# Fitting a nanobody to a stress-response A/B barrel protein

The site on this target, a stress-response A/B barrel domain-containing protein from Dikarya, posed a mixed chemical problem. Along a helical stretch and a neighboring strand, charged and polar groups needed partners or water, while nonpolar side chains offered surface to bury.

Target sequence: MTVVHTVLLRFKEDAGADQVKMAIADLLDLKVKCVRADTKQPYMQVTSGGKDNSVEGLRVQQGFQYAFVMEFESTADRDYYAKSDPAHQAYVKTYMPIFEKVIVFDYSKMEF

Starting nanobody: QVQLQESGGGSVQPGGSLTLSCAASGYISSSGPSGWFRQAPGKENEGVAAISADGSGATYADSVKGRFTISRDNAKDTVYLRMNSLKPEDTAIYYCASLLRPRGTNEYTLYWGQGTQVTVSS

Predicted starting complex, target first:
């Protein structure tokens, strides 16, 4: 079952612009760095994302700046990404210090 | 008001051991990833270790692999760093950081502790 993993991210106001740019690039690069332990093959896609350009102003107090949409072929792959994948864990160790807030919202397509 | 508080720092001789604790207080609905970071005199901040939300995965800086172990006890809202075979190069202020979702909120916020000093004298 395809799992859609959506992340909204706000960086600290004092994060350097170059650090933010690297954090975004390295997050997108996880599509090639995240591999299954047994096959060493990529298992995750980054299918959408971008900087907020909404106009309603509903996000002002939360201040989220970026969305990233990832897709997994199964809940097992999503769970491995979230819990165990060493490339993802290395990313978190490196970039978590410049995060301010994160929302994660996961769903199966068209399941309500 | 959610807060993190480190404890367990102090002075030890080279080869000694310390265990740092990072306790979260306040009304917490969910815990996300956590990590330990350090800043030595004259050095930039370094990520030392990170642990997944449920504690099943951990990663370490190369300089501490095999000597340090990160763990967590989510029933106590506490993250640990066991430091063995300490070296003078490990002297630093150690900070914990956790992504936590307070009760009544929809997002994880990054919280930092105040820091605890570790000194390895030589």
């Amino acid at each position: 079952m395809t799992v859609v993993h959506t992340v909204l991210l706000r960086f600290k106001e004092d994060a350097g612009a170059d650090q933010v740019k690297m954090a975004i690039a390295d997050l997108l690069d996880l599509k090639v760095k995240c591999v299954r332990a047994d096959t060493k093959q990529p298992y995750m896609q980054v299918t959408s994302g971008g900087k907020d350009n909404s106009v309603e102003g509903l996000r002002v107090q939360q201040g989220f700046q970026y969305a990233f949409v990832m897709e997994f072929e199964s809940t097992a792959d999503r769970d491995y990404y979230a819990k165990s994948d060493p490339a993802h864990q290395a990313y978190v160790k490196t970039y978590m210090p410049i995060f301010e807030k994160v929302i994660v919202f996961d769903y199966s397509k068209m399941e309500f | 008001q959610v807060q993190l508080q480190e404890s367990g720092g102090g002075s030890v001789q080279p080869g000694g051991s310390l265990t740092l604790s990072c306790a979260a207080s306040g009304y917490i609905s969910s815990s996300g990833p956590s990590g330990w970071f350090r800043q030595a005199p004259g050095k930039e901040n370094e990520g030392v270790a990170a642990i997944s939300a449920d504690g099943s995965g951990a990663t370490y800086a190369d300089s501490v692999k095999g000597r340090f172990t990160i763990s967590r006890d989510n029933a106590k809202d506490t993250v640990y760093l066991r430091m063995n075979s300490l070296k003078p190069e490990d002297t630093a202020i150690y900070y914990c950081a956790s992504l936590l979702r307070p009760r009544g909120t929809n997002e994880y916020t990054l919280y930092w502790g105040q820091g605890t000093q570790v000194t390895v004298s030589s």

All structures and outcomes here were computed, and none was tested experimentally. Numbering runs sequentially along each chain, following no antibody scheme. Each step was compared with the incumbent, the best design so far, and its substitutions were discarded unless described as kept.

## CDR2 and CDR3 along the helices and strand

Step 1 put isoleucine in place of Thr59, a CDR2 residue resting against target Gln89 and Lys93. Due to this substitution, the predicted interaction was reinforced, and it was kept. Ile59 touched target Pro86, Gln89 and Ala90, probably covering the helix better with its larger nonpolar side chain. The binder's backbone gained a hydrogen bond from Gly47 to target Lys93 and lost one from Ala58 to Gln89.

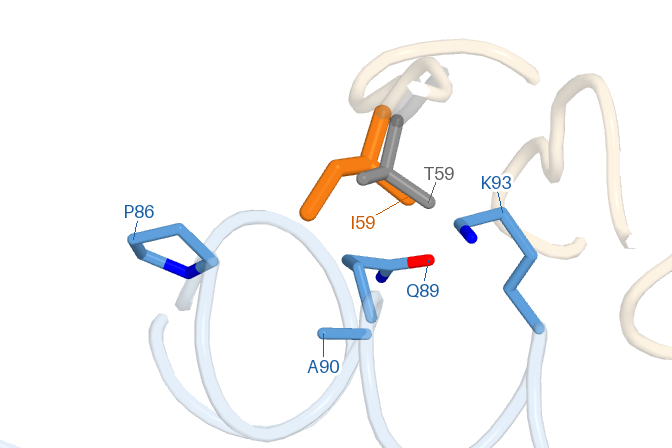
Isoleucine (orange) in place of Thr59 (gray), with target Pro86, Gln89, Ala90 and Lys93 (blue). In every panel, a dashed line is a polar contact in that particular model; a bond that most other predictions lack is treated as absent in the text.

Step 2 tried tyrosine in place of Ser56, which grazed target Lys83, and asparagine in place of CDR3's Glu107, which lay against target Phe64 and Ile103 and formed a salt bridge with Lys101. Introduced into this binder, the pair was a large setback for predicted binding. No reliable binding arrangement emerged. Losing the charge may have mattered, but neither substitution was isolated.

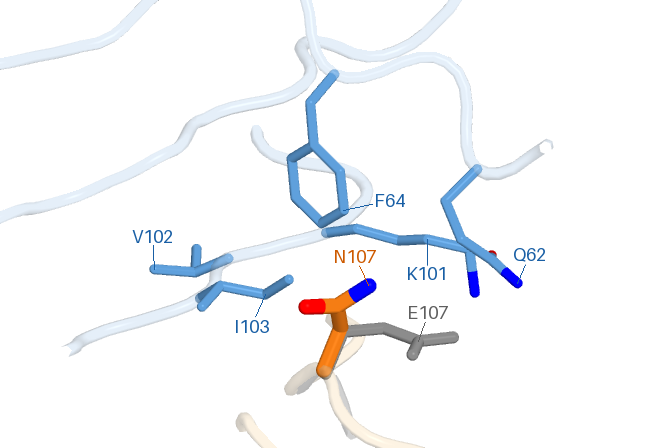
Asparagine in place of Glu107, overlaid on the earlier pose, with target Phe64, Lys101 and Ile103.

Step 3 put serine in place of Gly57, which shared a backbone hydrogen bond with target Lys83. What came of introducing it was a decline in modelled binding. Ser57 only brushed target Lys83, Ser84 and Gln89, suggesting that this version of the loop relied on glycine's flexibility to make the bond.

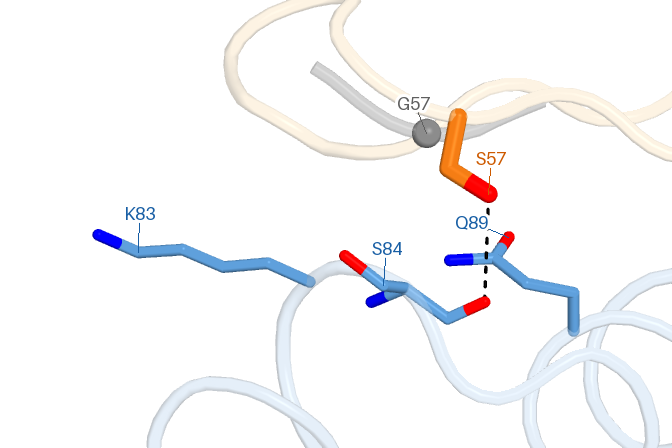
Serine in place of Gly57, with target Lys83, Ser84 and Gln89.

## Around target Lys83 and Met96

Step 4 combined methionine in place of CDR1's Ser34, which skimmed target Met96, with alanine in place of Ser52, which leaned on target Lys83. The prediction on this target: probable severe impairment. Met34 added little contact, while Ala52 stayed against Lys83 and made a backbone hydrogen bond to target Gln89. Lys83 lost its salt bridge to binder Asp54 and its bond to Gly57, perhaps outweighing gains elsewhere.

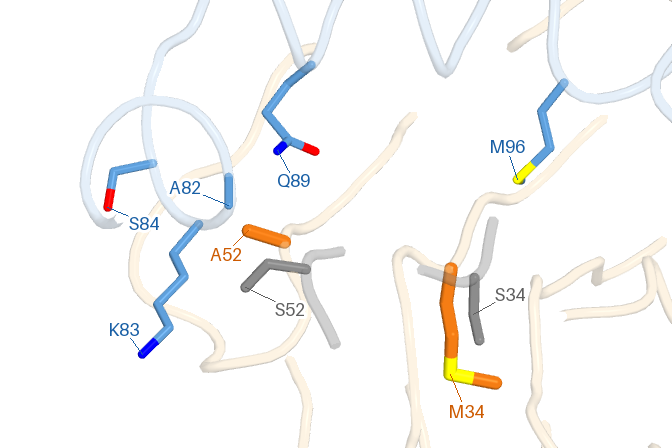
Alanine in place of Ser52 and methionine in place of Ser34, with target Lys83, Gln89 and Met96.

Step 5 tried arginine in place of Ser52, beside target Lys83, and valine in place of Leu99, which covered target Met96 and Val102. Due to these substitutions, the modelled interaction was badly undermined. The binder could not be placed with confidence. Repulsion between arginine and lysine, or valine's shorter reach, could have contributed.

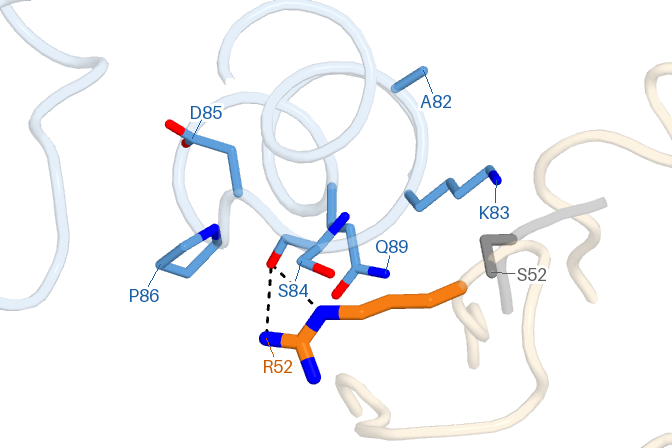
Arginine in place of Ser52, with target Lys83, Asp85 and Gln89.

Step 6 revisited that Lys83 contact with asparagine in place of Ser52, adding tryptophan in place of Tyr108, which touched target Val102 and paired with its backbone. Introduced together, they were a major setback for predicted binding. Asn52 hydrogen-bonded to the Lys83 backbone, but Trp108 lost the pairing and the binder shifted. The bulky indole may have fitted the strand edge poorly.

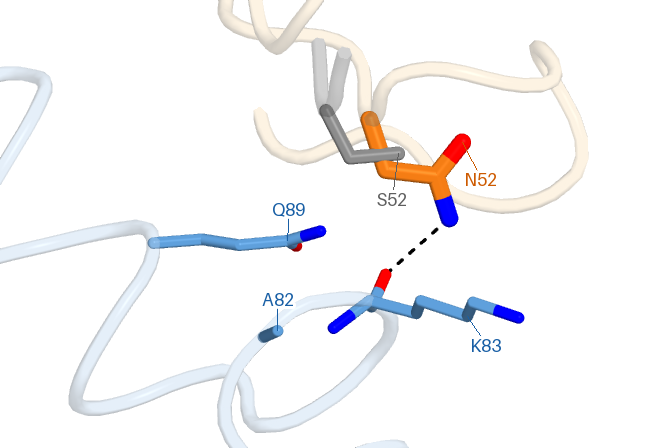
Asparagine in place of Ser52, with target Ala82, Lys83 and Gln89.

Step 7 put leucine in place of Asp54, the salt-bridge partner of target Lys83, and valine in place of Ala97, which scarcely reached target Met96. Introducing both brought a steep decline in expected binding. With no dependable complex to inspect, lost charge pairing and crowding at the base of CDR3 remained only possibilities.

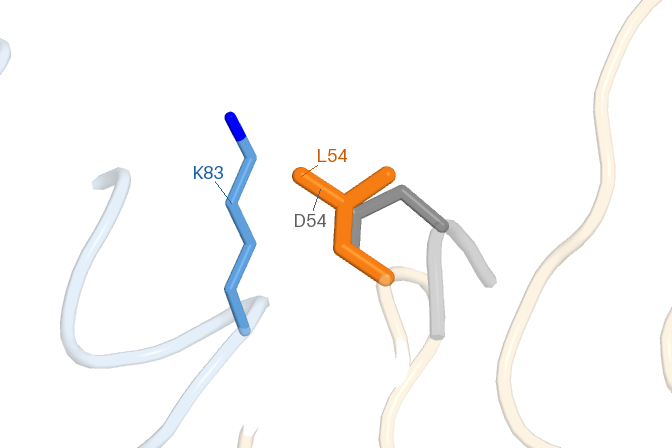
Leucine in place of Asp54, with target Lys83.

Step 8 paired tyrosine in place of Pro33, which grazed target Val92 and Met96, with glutamate in place of Asp54, still bridged to target Lys83. The prediction on this target: probable improvement, so both were kept. Tyr33 lay against target His88, Gln89 and Val92 and hydrogen-bonded to the Ala82 backbone, while Glu54 touched Lys83 without a salt bridge. The ring plausibly filled space that proline had left open, though its contribution was not isolated.

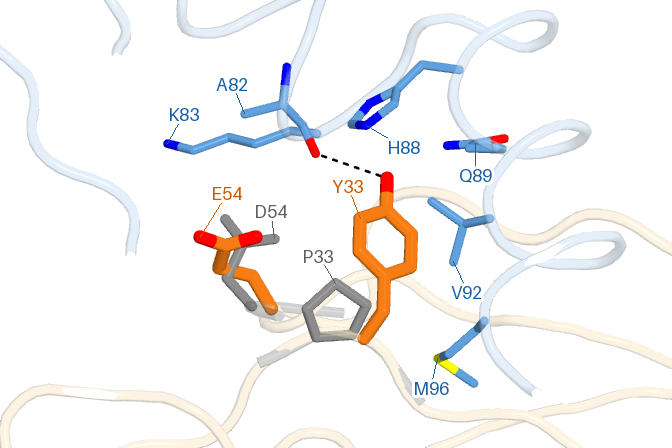
Tyrosine in place of Pro33 and glutamate in place of Asp54, with target Ala82, Lys83, His88, Gln89 and Val92.

Step 9 tried aspartate in place of Ser34, at the fringe of target Met96, and isoleucine in place of Gly57, now only brushing target Lys83 and Gln89. Due to the pair, the computed interaction was greatly undermined. Asp34 found no steady partner. Ile57 met target Ser84 and Gln89, but binder Gly47 and Thr109 lost their hydrogen bonds to the target, suggesting a disturbance across the interface.

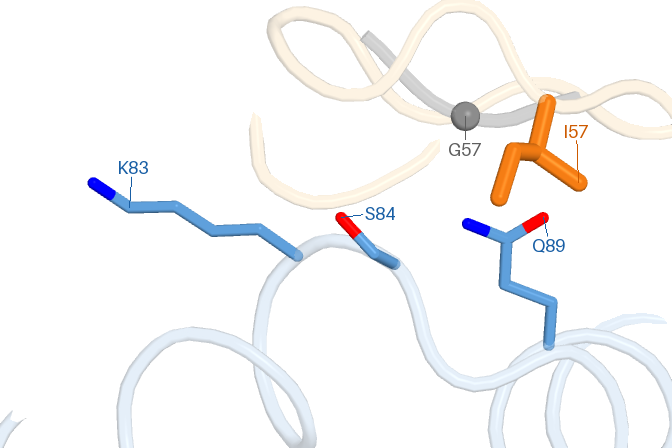
Isoleucine in place of Gly57, with target Lys83, Ser84 and Gln89.

Step 10 put glutamine in place of Ser34 and alanine in place of Gly35, both marginal neighbors of target Met96. Introduced into the incumbent, they were a large setback for modelled binding. Neither gained contact, while binder Phe37 let go of Met96, and Gly47 and Ala50 of target Lys93. Added bulk here may have disturbed the nanobody's own packing.

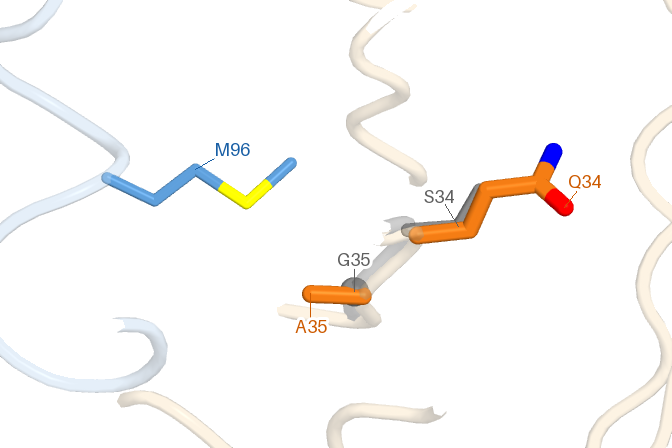
Alanine in place of Gly35 and glutamine in place of Ser34, with target Met96.

## CDR2 between target Lys83 and Gln89

Step 11 combined asparagine in place of Ser52, against target Lys83, with serine in place of Gly57, loosely touching Lys83 and Gln89. What came of introducing them was an improvement in predicted binding, and both were kept. Asn52 hydrogen-bonded to the Lys83 backbone, and binder Ser57 and Tyr33 both bonded to Gln89. Each substitution had appeared in an earlier losing design, so their value probably depended on each other or on neighbors such as Tyr33.

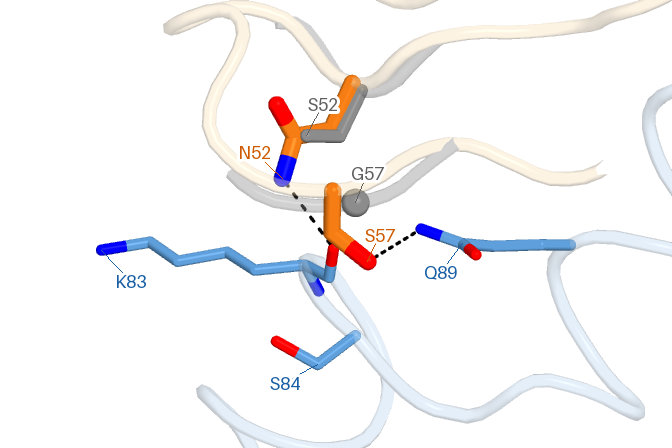
Asparagine in place of Ser52 and serine in place of Gly57, with target Lys83, Ser84 and Gln89.

Step 12 put glutamine in place of Asn52, which held the backbone of target Lys83. The longer amide on this target: probable impairment of computed binding. Gln52 still touched Lys83 but lost the hydrogen bond, and binder Tyr33 lost its bond to target Gln89. One extra methylene apparently put the amide out of position.

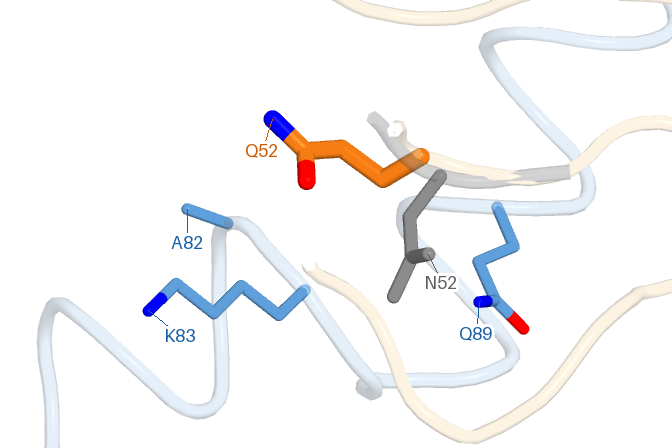
Glutamine in place of Asn52, with target Ala82, Lys83 and Gln89.

## The strand edge and its surroundings

Step 13 tried histidine in place of Ser57, bonded to target Gln89, and phenylalanine in place of Leu110, which nestled against target Met96, Pro97 and Phe99 and paired with the Glu100 backbone. Due to these substitutions, the predicted interaction was severely undermined. No trustworthy pose resulted, and either ring might have been too large.

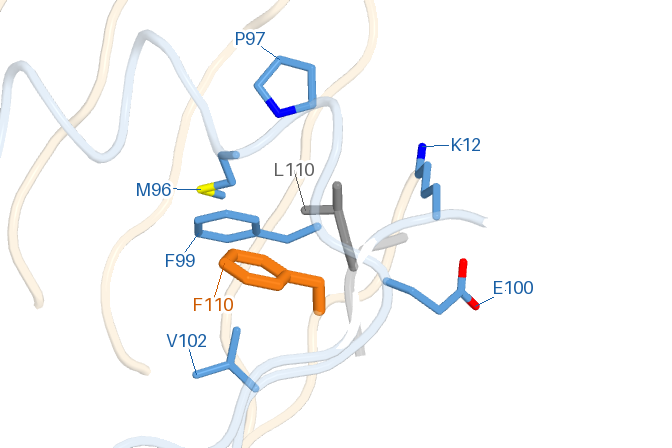
Phenylalanine in place of Leu110, with target Met96, Pro97, Phe99 and Glu100.

Step 14 put methionine in place of Leu99, against target Met96, and threonine in place of Leu110, on the same nonpolar patch. Introduced into this binder, they were a roughly neutral change for expected binding. Met99 reached target Val102 as well as Met96. Thr110 gave up leucine's packing but kept the backbone pairing and bonded to the backbone of target Phe99, so gains and losses may have cancelled.

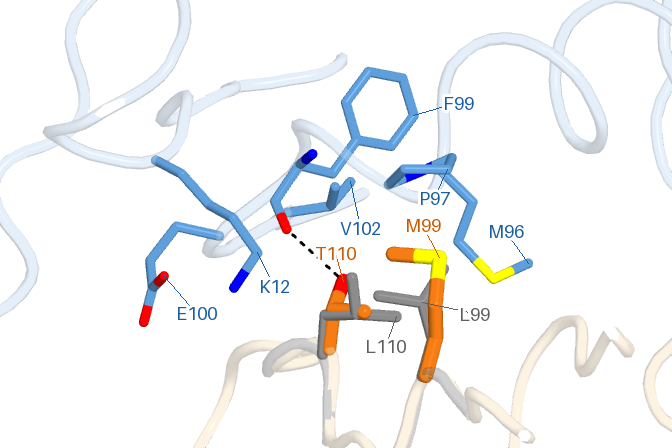
Threonine in place of Leu110 and methionine in place of Leu99, with target Met96, Phe99, Glu100 and Val102.

Step 15 combined glutamine in place of Ala58, which skimmed target Gln89, with phenylalanine in place of Glu107, the salt-bridge partner of target Lys101. Introducing them gave a decline in modelled binding. Gln58 remained peripheral, while Phe107 touched target Gln62, Phe64, Lys101 and Ile103. Broader contact seemingly did not repay the lost charge pair.

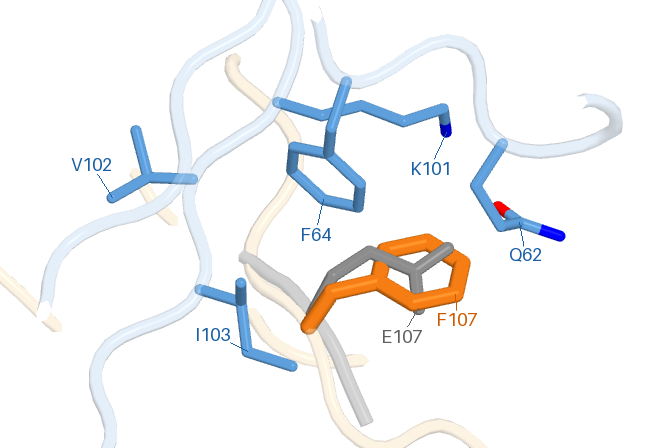
Phenylalanine in place of Glu107, with target Gln62, Phe64, Lys101 and Ile103.

## The polar side of the helical stretch

Step 16 restored aspartate in place of Glu54, which by then formed a salt bridge with target Lys83. The prediction for the shorter acid on this target: probable wash, so Glu54 stayed. Asp54 made no lasting contact, suggesting that the bridge contributed little in this design.

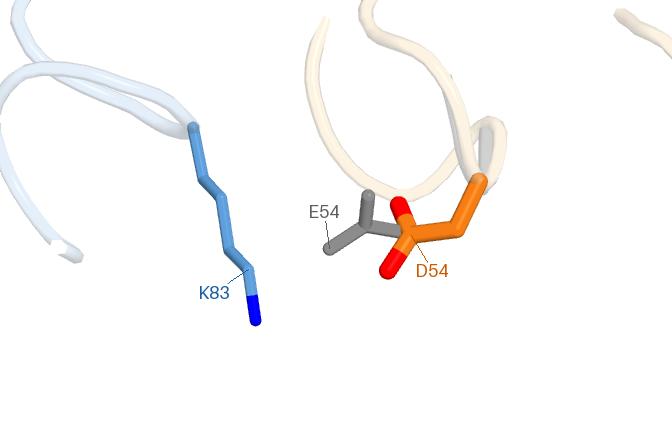
Aspartate in place of Glu54, with target Lys83.

Step 17 put phenylalanine in place of Tyr33, hydrogen-bonded to target Ala82 and Gln89, and serine in place of Asn52, bonded to target Lys83. Due to the pair, the computed interaction was sharply undermined. Phe33 lay against target His88, Gln89 and Val92, but Ser52 hardly reached the target, and all those bonds vanished. Ring packing alone was apparently no substitute for the polar network.

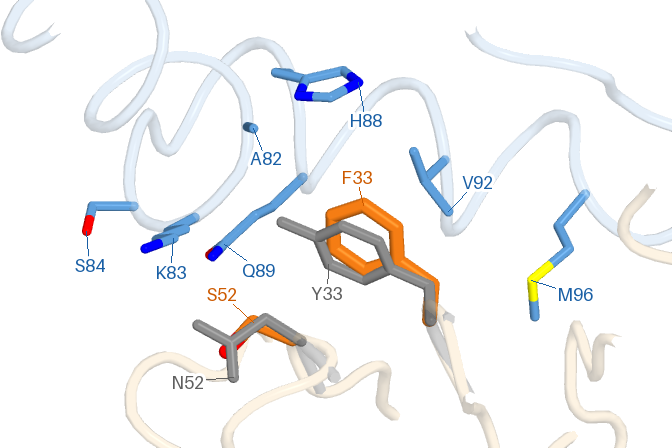
Phenylalanine in place of Tyr33 and serine in place of Asn52, with target Ala82, Lys83, Gln89 and Val92.

Step 18 tried tyrosine in place of Ser57, bonded to target Gln89, and methionine in place of Tyr108, backbone-paired with target Val102. Introduced into the incumbent, they were a large setback for predicted binding. Met108 kept the pairing. Tyr57 traded the hydrogen bond for contact with target Ser84, Pro86 and Gln89, perhaps displacing binder Ile59, which lost touch with Pro86.

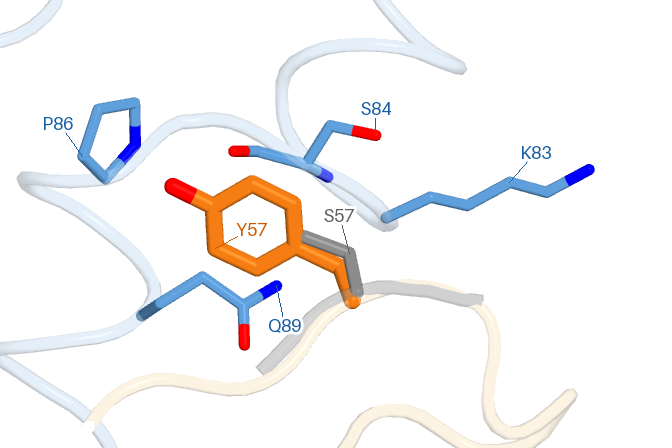
Tyrosine in place of Ser57, with target Ser84, Pro86 and Gln89.

## The whole interface

The best design came from step 11 and carried Tyr33, Asn52, Glu54, Ser57 and Ile59. It was predicted to bind far better than the starting nanobody, with a confidently modelled interface.

Final sequence: QVQLQESGGGSVQPGGSLTLSCAASGYISSSGYSGWFRQAPGKENEGVAAINAEGSSAIYADSVKGRFTISRDNAKDTVYLRMNSLKPEDTAIYYCASLLRPRGTNEYTLYWGQGTQVTVSS

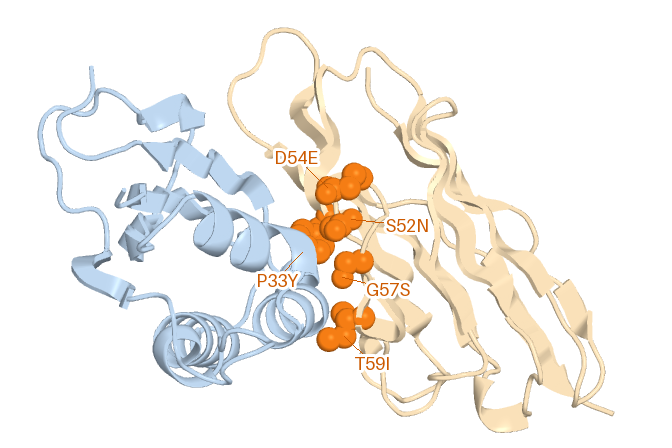
The final complex, with the target pale blue, the binder pale orange and side chains that differ from the start as orange spheres.

Along the helices, the predictions favored well-placed hydrogen bonds to target Ala82, Lys83 and Gln89, supplied by tyrosine at binder position 33, asparagine at 52 and serine at 57 in combination. Nonpolar isoleucine suited 59, and either acid served at 54. Toward the strand, they favored keeping binder Phe37, Leu99, Leu110 and Trp112 over target Met96 and Pro97, although methionine at 99 with threonine at 110 did about as well. They also favored backbone pairing through binder 108 and 110, and glutamate at 107 facing target Lys101.

The predictions argued against lengthening binder residue 52, enlarging 34 or 35, placing bulky groups at 57, replacing Tyr108 and removing the charge at 54 or 107. Most of those warnings came from paired substitutions, so the blame on any single position remained uncertain.